An exposed loop running between two strands poses an awkward chemical problem: its polar backbone gives up water on being buried, and its small side chains offer little to grip. The site considered here, on a 1,4-dihydroxy-2-naphthoyl-CoA hydrolase from Planctomycetaceae, is such a loop, flanked by charged residues. All structures and binding outcomes were computed predictions, not measurements.

Target sequence: MTEPFVTHRRVEFSDTDMAGIVHFAKFYHYMESAEAEYFRSLGMTLANRVSHGPSYGWPRVSTSCNYKAPAYFEDVLELRMWVERVGVKSLSLIFEFWREELHLATGKVKCAYCKFVPGEPIKSLEIPQKWVTEFEKIQYPFN

Starting 64-residue minibinder: SEPEKAVEELLSDPEVQKFARETYKKTGSLYKVIKEFYKKYGPDEDYEKVIDAIDQALDEFLFG

Co-folded model of the target and the binder:
């Protein structure tokens, strides 16, 4: 069974509403941070910025999150991340949020590998095969 | 768009559908299915003109 990339996040006071429940939108920030950590573990980055020449990054194409139970202030969330699939130019990630043995939410992020040149439209690029190979090592094992 | 409609028409053929499903079952890789699909069925048009349409159509067919 393929092991996910795992990271943890303590729910901070600023993440929560008056009832101490994490705002739904904060889950997207947690997913982005986890993706960035995964990329760094592979020697990659979500984006580079250079003063001259093109920049490269992974703009989001779509995101969603389905919530099963609330997360509360002071919870330590375990994020489990897999690659759902990888296309020629896009990467689809799936995240499970856990508190101990309780599955709190499932989120998805689709992003595309792109080049940025100031003054020109954003252009999608083929993902280098070496990165495709790494992404396919952690494909989501369920359904 | 014309490339998107052409690929969708191609994917209406049961033999083409079978190829796509079997290639995915064998490889576990959407990336590889897209590449193999282009090799087998790619139109006479330039790769750059059609590869996005193939990617989109196969993603929808296999995972939609």
């Amino acid at each position: 069974m393929t092991e996910p990339f795992v990271t943890h996040r303590r729910v901070e006071f600023s993440d929560t509403d008056m009832a101490g429940i994490v705002h739904f939108a904060k889950f997207y920030h947690y997913m982005e941070s986890a993706e960035a950590e995964y990329f760094r573990s592979l020697g990659m980055t979500l984006a580079n910025r250079v003063s001259h020449g093109p920049s490269y990054g992974w703009p989001r194409v779509s995101t969603s999150c389905n919530y099963k139970a609330p997360a509360y202030f002071e919870d330590v969330l375990e994020l489990r991340m897999w690659v759902e699939r990888v296309g020629v130019k896009s990467l689809s990630l799936i995240f499970e949020f856990w508190r101990e043995e309780l599955h709190l939410a499932t989120g998805k992020v689709k992003c595309a590998y792109c080049k940025f040149v100031p003054g020109e439209p954003i252009k999608s690029l083929e993902i280098p095969q070496k990165w495709v190979t790494e992404f396919e090592k952690i494909q989501y094992p369920f359904n | 768009s014309e490339p998107e409609k052409a690929v969708e028409e191609l994917l209406s053929d049961p033999e083409v559908q079978k190829f796509a499903r079997e290639t995915y079952k064998k490889t576990g890789s959407l990336y590889k299915v897209i590449k193999e699909f282009y090799k087998k069925y790619g139109p006479d048009e330039d790769y750059e003109k059609v590869i996005d349409a193939i990617d989109q159509a196969l993603d929808e067919f296999l995972f939609g």

Binder helices 3 and 4 lay against the target loop G87–K89 and its neighbours. Each variant was made from, and compared with, the best design so far, called the incumbent. Edited residues always belong to the binder, and their contact partners to the target.

## Variant 1: Y31N

Y31, in helix 3, shared a backbone hydrogen bond with target V86 and rested against V88 and V132. Predicted affinity rose with asparagine, and this variant became the incumbent. N31 kept the V86 bond and V132 contact, left V88, and hydrogen-bonded to the G87 backbone. A compact amide probably suited the exposed main chain better than a bulky ring.

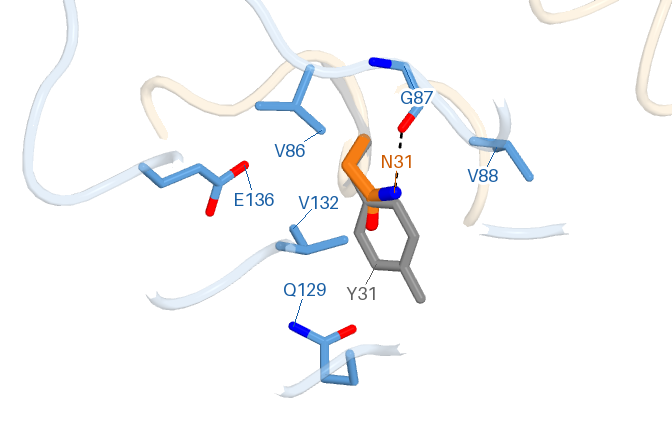
Y31N near target V86, G87, V88 and V132, with the old side chain gray, the new one orange and target residues blue. Each close-up shows one of several predicted models, with close polar atoms joined by dashes; a bond that most other predictions lack is treated as absent in the text.

## Variant 2: L30F/N31V

In helix 3, L30 lay across target R85, V86 and G87, while N31 bonded to V86 and G87. The pair was predicted to boost binding and was carried forward. F30 covered R85 and G87, and V31 touched V86, G87 and V132 without hydrogen bonds. Better packing may have outweighed the lost bonds, but this comparison could credit neither edit alone.

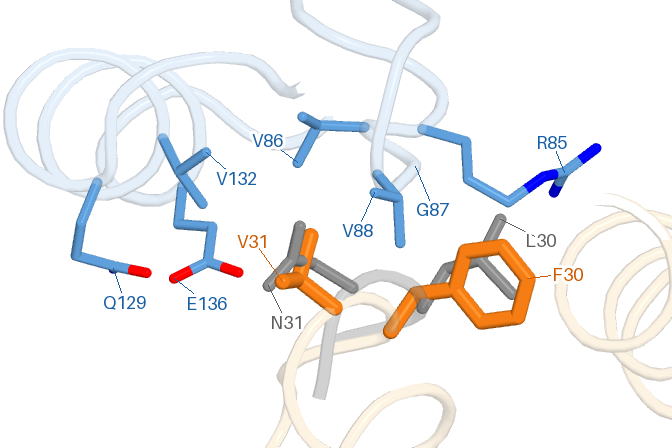
L30F/N31V beside target R85–V88 and V132.

## Variant 3: S29F/K35Y/Y47N/I51Q

Loop residue S29 hydrogen-bonded to target E136. K35 (helix 3) and Y47 (helix 4) engaged E126, and I51 (helix 4) grazed V88 and K89. Predicted affinity fell steeply, and the incumbent stayed. The binder could not be placed reliably, so the loss of partners for the target glutamates is only a possible cause.

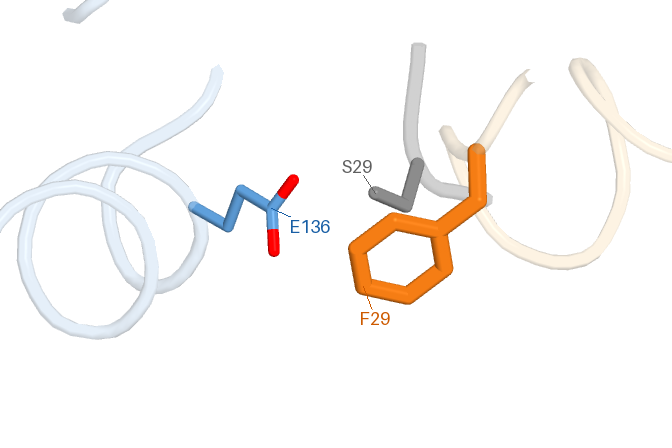
S29F near target E136, with the variant laid onto the earlier design's pose.

## Variant 4: V31N/P43K/D55E/Q56D

V31 touched target V86, G87 and V132, and D55, in helix 4, bonded to the V88 backbone. Neither P43 (loop) nor Q56 (helix 4) had a stable partner. The variant was more likely to bind, by the model, and replaced the incumbent. N31 regained its hydrogen bonds. E55 lay against G87 and V88, bonding to the backbone of V88, K89 and S90 and to the S90 side chain. K43 and D56 made no lasting contact. Glutamate's extra methylene plausibly let its carboxylate reach further along the loop, although no edit was isolated here.

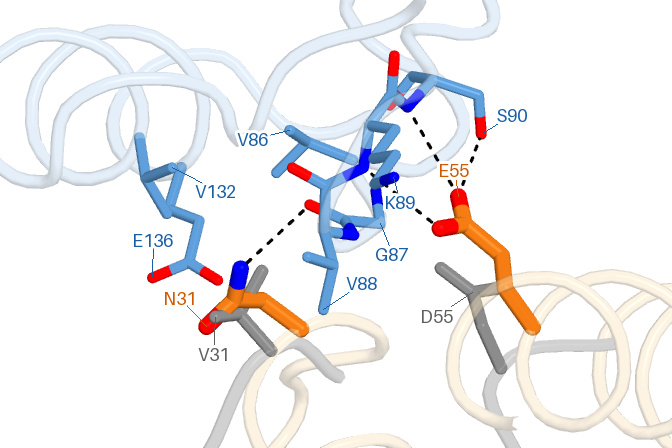
V31N/D55E along target V86–S90.

## Variant 5: N31F/I51L

N31 bonded to target V86 and G87, while I51 only brushed V88 and K89. The edits were predicted to diminish binding greatly and were dropped. F31 kept the V86 bond and met G87, V88 and V132, and L51 settled against V88 and K89. The added nonpolar contact apparently could not replace the hydrogen bond to G87.

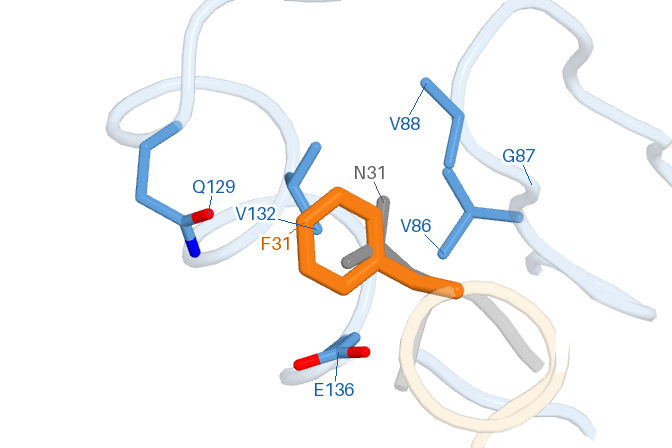
N31F beside target V86–V88 and V132.

## Variant 6: F30M

F30 covered target R85, V86 and G87. With methionine, predicted affinity fell, so phenylalanine remained. M30 touched the same residues, leaving the result unexplained by contacts; a flat, rigid ring may fit this surface better than a flexible chain.

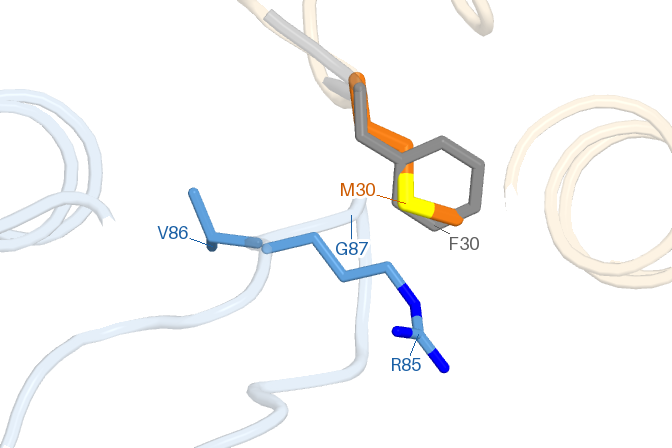
F30M against target R85, V86 and G87.

## Variant 7: S29N/N31L/E48F/D52A

S29 bonded to target E136 and N31 to V86 and G87, while E48 and D52 of helix 4 formed salt bridges with K89. By the model, this variant was far less likely to bind, and it was discarded. The binder shifted, losing those interactions, and F48 landed on target P59, V61, A112, C114 and I122. That hydrophobic patch seemingly did not compensate for the missing polar anchors.

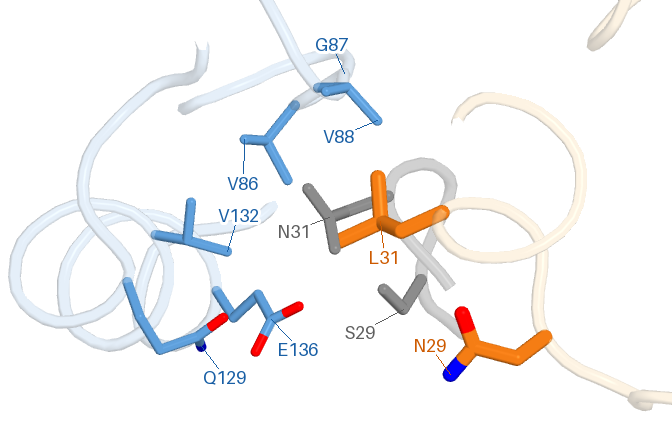
S29N/N31L near target V86–V88 and E136.

## Variant 8: F30V/N31T/Y47H/E55L

F30 covered target R85–G87, N31 and E55 bonded to the backbone in and around the loop, and Y47 bonded to E126. A large fall in predicted affinity left the incumbent in place. No dependable complex emerged to explain it, though leucine cannot make the side-chain hydrogen bonds of E55.

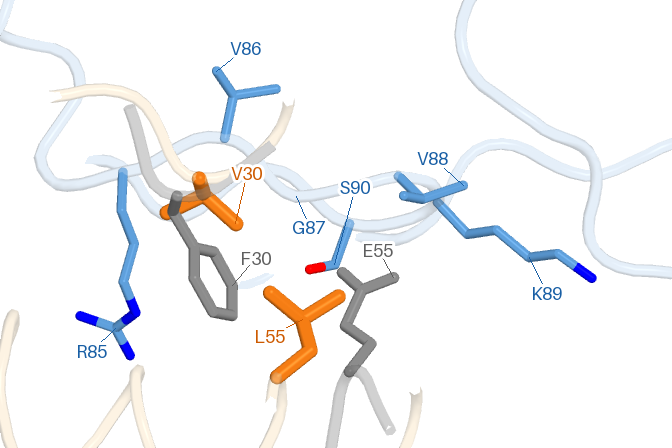
F30V/E55L near target R85–S90, superimposed on the earlier design's pose.

## Variant 9: E45Y/I51E

Loop residue E45 had no regular partner, and I51 skimmed target V88 and K89. Predicted affinity dropped sharply, and neither edit was kept. Y45 found no partner either. E51 met V88 and formed a salt bridge with K89, while binder Y47 lost its bond to E126. Another carboxylate among binder E48, D52 and E55 may have cost more in repulsion and desolvation than the bridge returned.

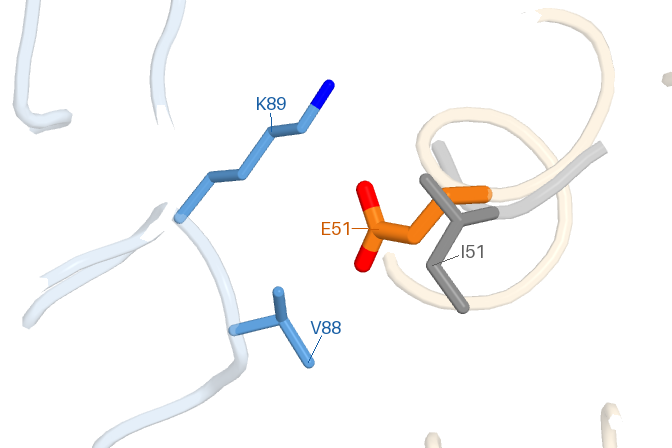
I51E beside target V88 and K89.

## Variant 10: E55H/F63Y

E55 hydrogen-bonded along target V88–S90, and F63, late in helix 4, leaned on R85. The model made this variant much less likely to bind, and it was set aside. Y63 still met R85, but H55 scarcely reached the loop, and binder D59 lost its salt bridge with K110. Losing the glutamate's bonds seemed the likelier cause, though the edits were not separated.

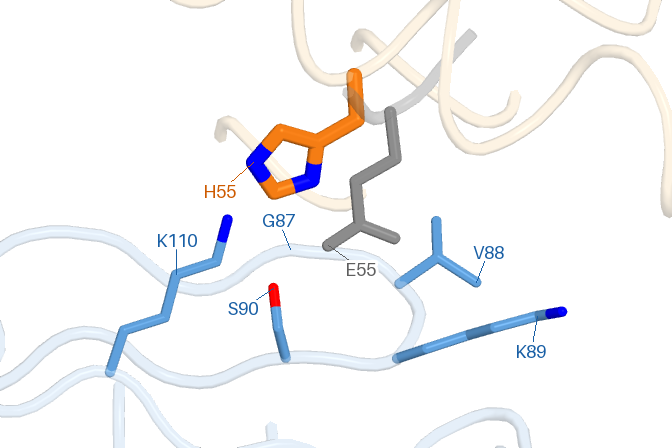
E55H near target G87–S90 and K110.

## Variant 11: N31V

N31 bonded to target V86 and G87 and touched V132. Valine alone was predicted to diminish binding severely and was rejected. V31 rested on V86 and G87 without hydrogen bonds, and binder G28 lost its backbone bond to Q139. This supported a polar role for N31 and suggested that L30F had driven the gain in variant 2, albeit in a different background.

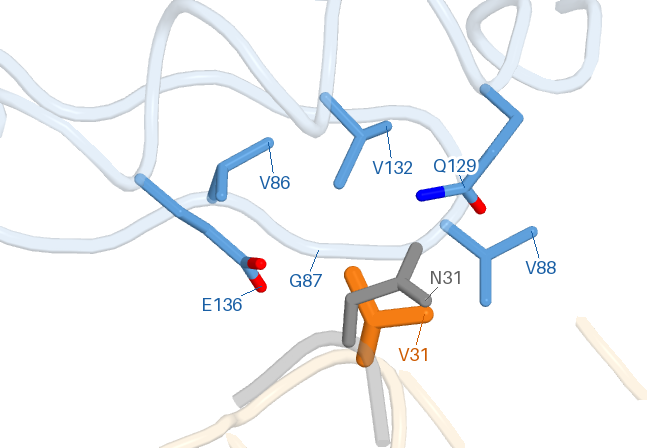
N31V beside target V86, G87 and V132.

## Variant 12: G28H/F30Y/E48W/I51K

The backbone of loop residue G28 bonded to target Q139, F30 covered R85–G87, E48 paired with K89, and I51 sat at the fringe of V88 and K89. Predicted affinity fell far below that of the incumbent, which was retained. The binder's placement was too uncertain to interpret, although removing an acid and adding a lysine near target K89 could be electrostatically unfavorable.

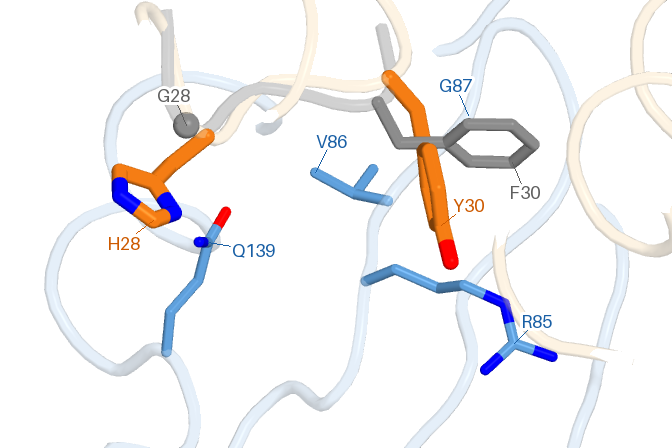
G28H/F30Y near target R85–G87 and Q139, overlaid on the earlier design's pose.

## Variant 13: E55Q

E55 bonded to the target backbone at V88–S90 and to the S90 hydroxyl. The glutamine variant was less likely to bind, by the model, and was not adopted. Q55 held the V88 backbone and S90 hydroxyl but lost the K89 and S90 backbone bonds. Since length was preserved, the charged carboxylate, with both oxygens accepting hydrogen bonds, probably mattered.

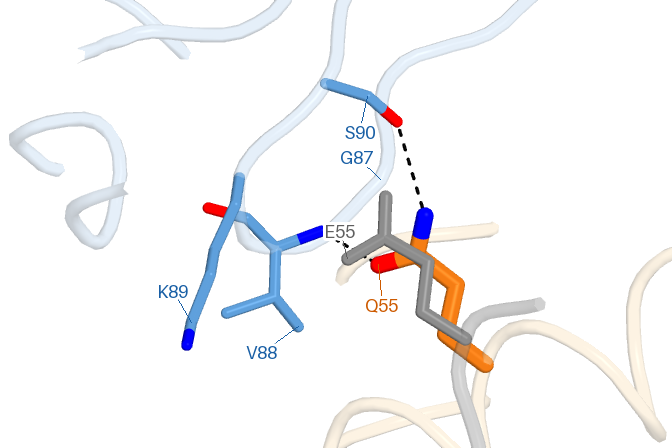
E55Q against target G87–S90.

## Variant 14: F30I/N31L/K35M/D52P

F30 and N31 held the target around V86 and G87, K35 touched V88 and paired with E126, and D52 paired with K89. Together the edits were predicted to diminish binding heavily, and none was kept. No trustworthy arrangement was obtained. Proline may have disturbed helix 4, compounding the removal of salt-bridging groups.

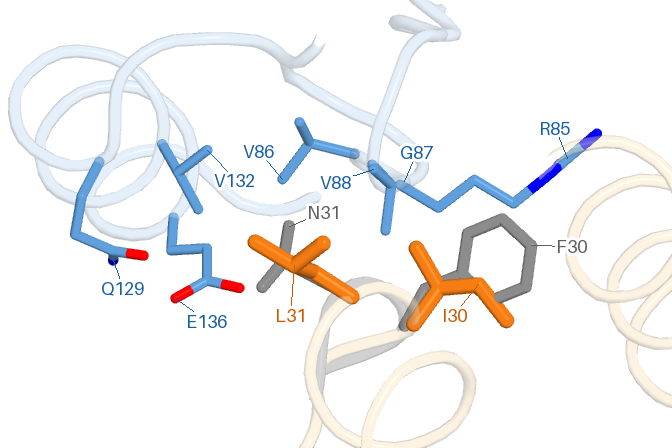
F30I/N31L near target R85–V88 and V132, laid onto the earlier design's pose.

## Variant 15: E55D

E55 lay against target G87 and V88 and bonded along V88–S90. Restoring aspartate lowered predicted affinity, so glutamate stayed. D55 bonded only to the V88 backbone, and binder F30, K35 and D59 lost contact with V86, V88 and K110, respectively. This reversal isolated a benefit of D55E and implied that charge needed sufficient reach.

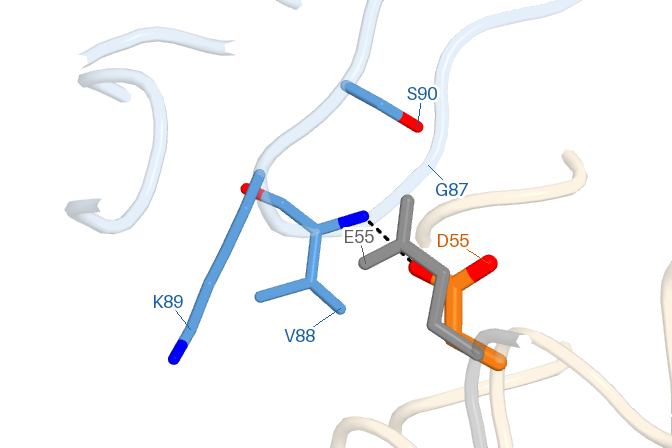
E55D beside target G87–S90.

## Variant 16: T23I/F30L/N31R/I54M

T23 (helix 2) and I54 (helix 4) lacked stable partners, whereas F30 covered target R85–G87 and N31 bonded to V86 and G87. Predicted affinity fell, and the incumbent stood. L30 kept the same neighbours, and I23 and M54 remained unengaged. R31 preserved the asparagine's bonds, adding others to the V88 and I127 backbone and a salt bridge with E126. However, binder G28 and S29 lost their bonds to Q139 and E136. Those losses, or the missing ring, may have outweighed arginine's additions.

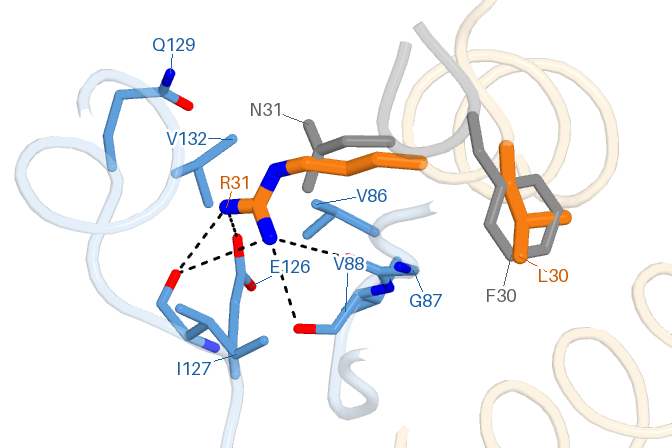
F30L/N31R near target V86–V88, E126 and I127.

## Variant 17: I34D/Y47N

I34, in helix 3, rested on target G87 and V88, and Y47 bonded to E126. The modelled likelihood of binding fell greatly, and the edits were abandoned. D34 touched V88 and bonded to its backbone but left G87, while N47 lost hold of the target. Burying a charge in place of a nonpolar contact and losing the E126 bond were both plausible costs.

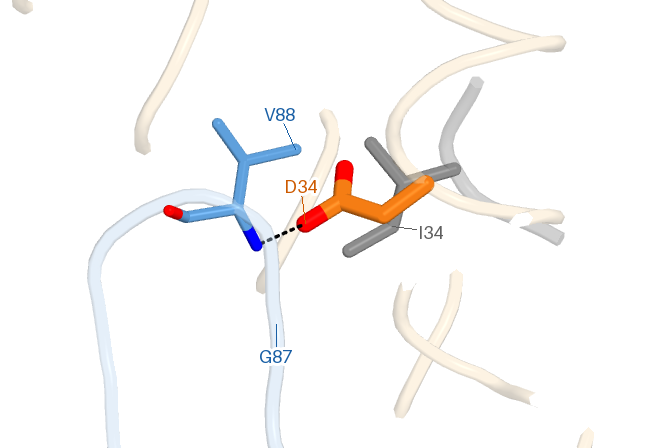
I34D against target G87 and V88.

## The final design and what the site favors

Variant 4 was the best overall. It differed from the start by L30F/Y31N/P43K/D55E/Q56D and had a confidently modelled interface with much higher predicted affinity. P43K and Q56D were never tested alone.

Final sequence: SEPEKAVEELLSDPEVQKFARETYKKTGSFNKVIKEFYKKYGKDEDYEKVIDAIEDALDEFLFG

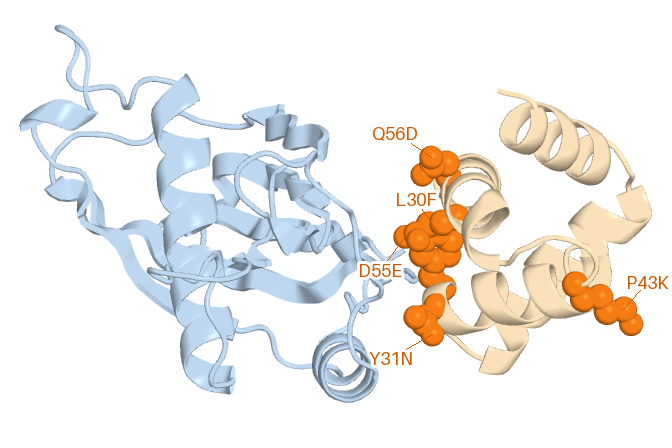
The final complex, with the target pale blue, the binder pale orange and side chains that differ from the start as orange spheres.

The predictions favored a binder that satisfied the target's exposed backbone from V86 to S90. Single edits gave the clearest support to a compact amide at binder position 31, a carboxylate with glutamate's reach at 55, and phenylalanine over methionine at 30. Around these, binder I34 and F63 supplied nonpolar packing, acidic E48, D52 and D59 faced target K89, R85 and K110, and K35 and Y47 held target E126. Binder G28 and S29 bonded to target Q139 and E136. Evidence for these supporting positions came only from contacts and combined edits.

The predictions disfavored hydrophobic or aromatic residues at 31 and shorter or uncharged ones at 55. Combinations that altered I51, put a charge at 34, or removed partners of target K89 and E126 also fared poorly, even when they created new contacts.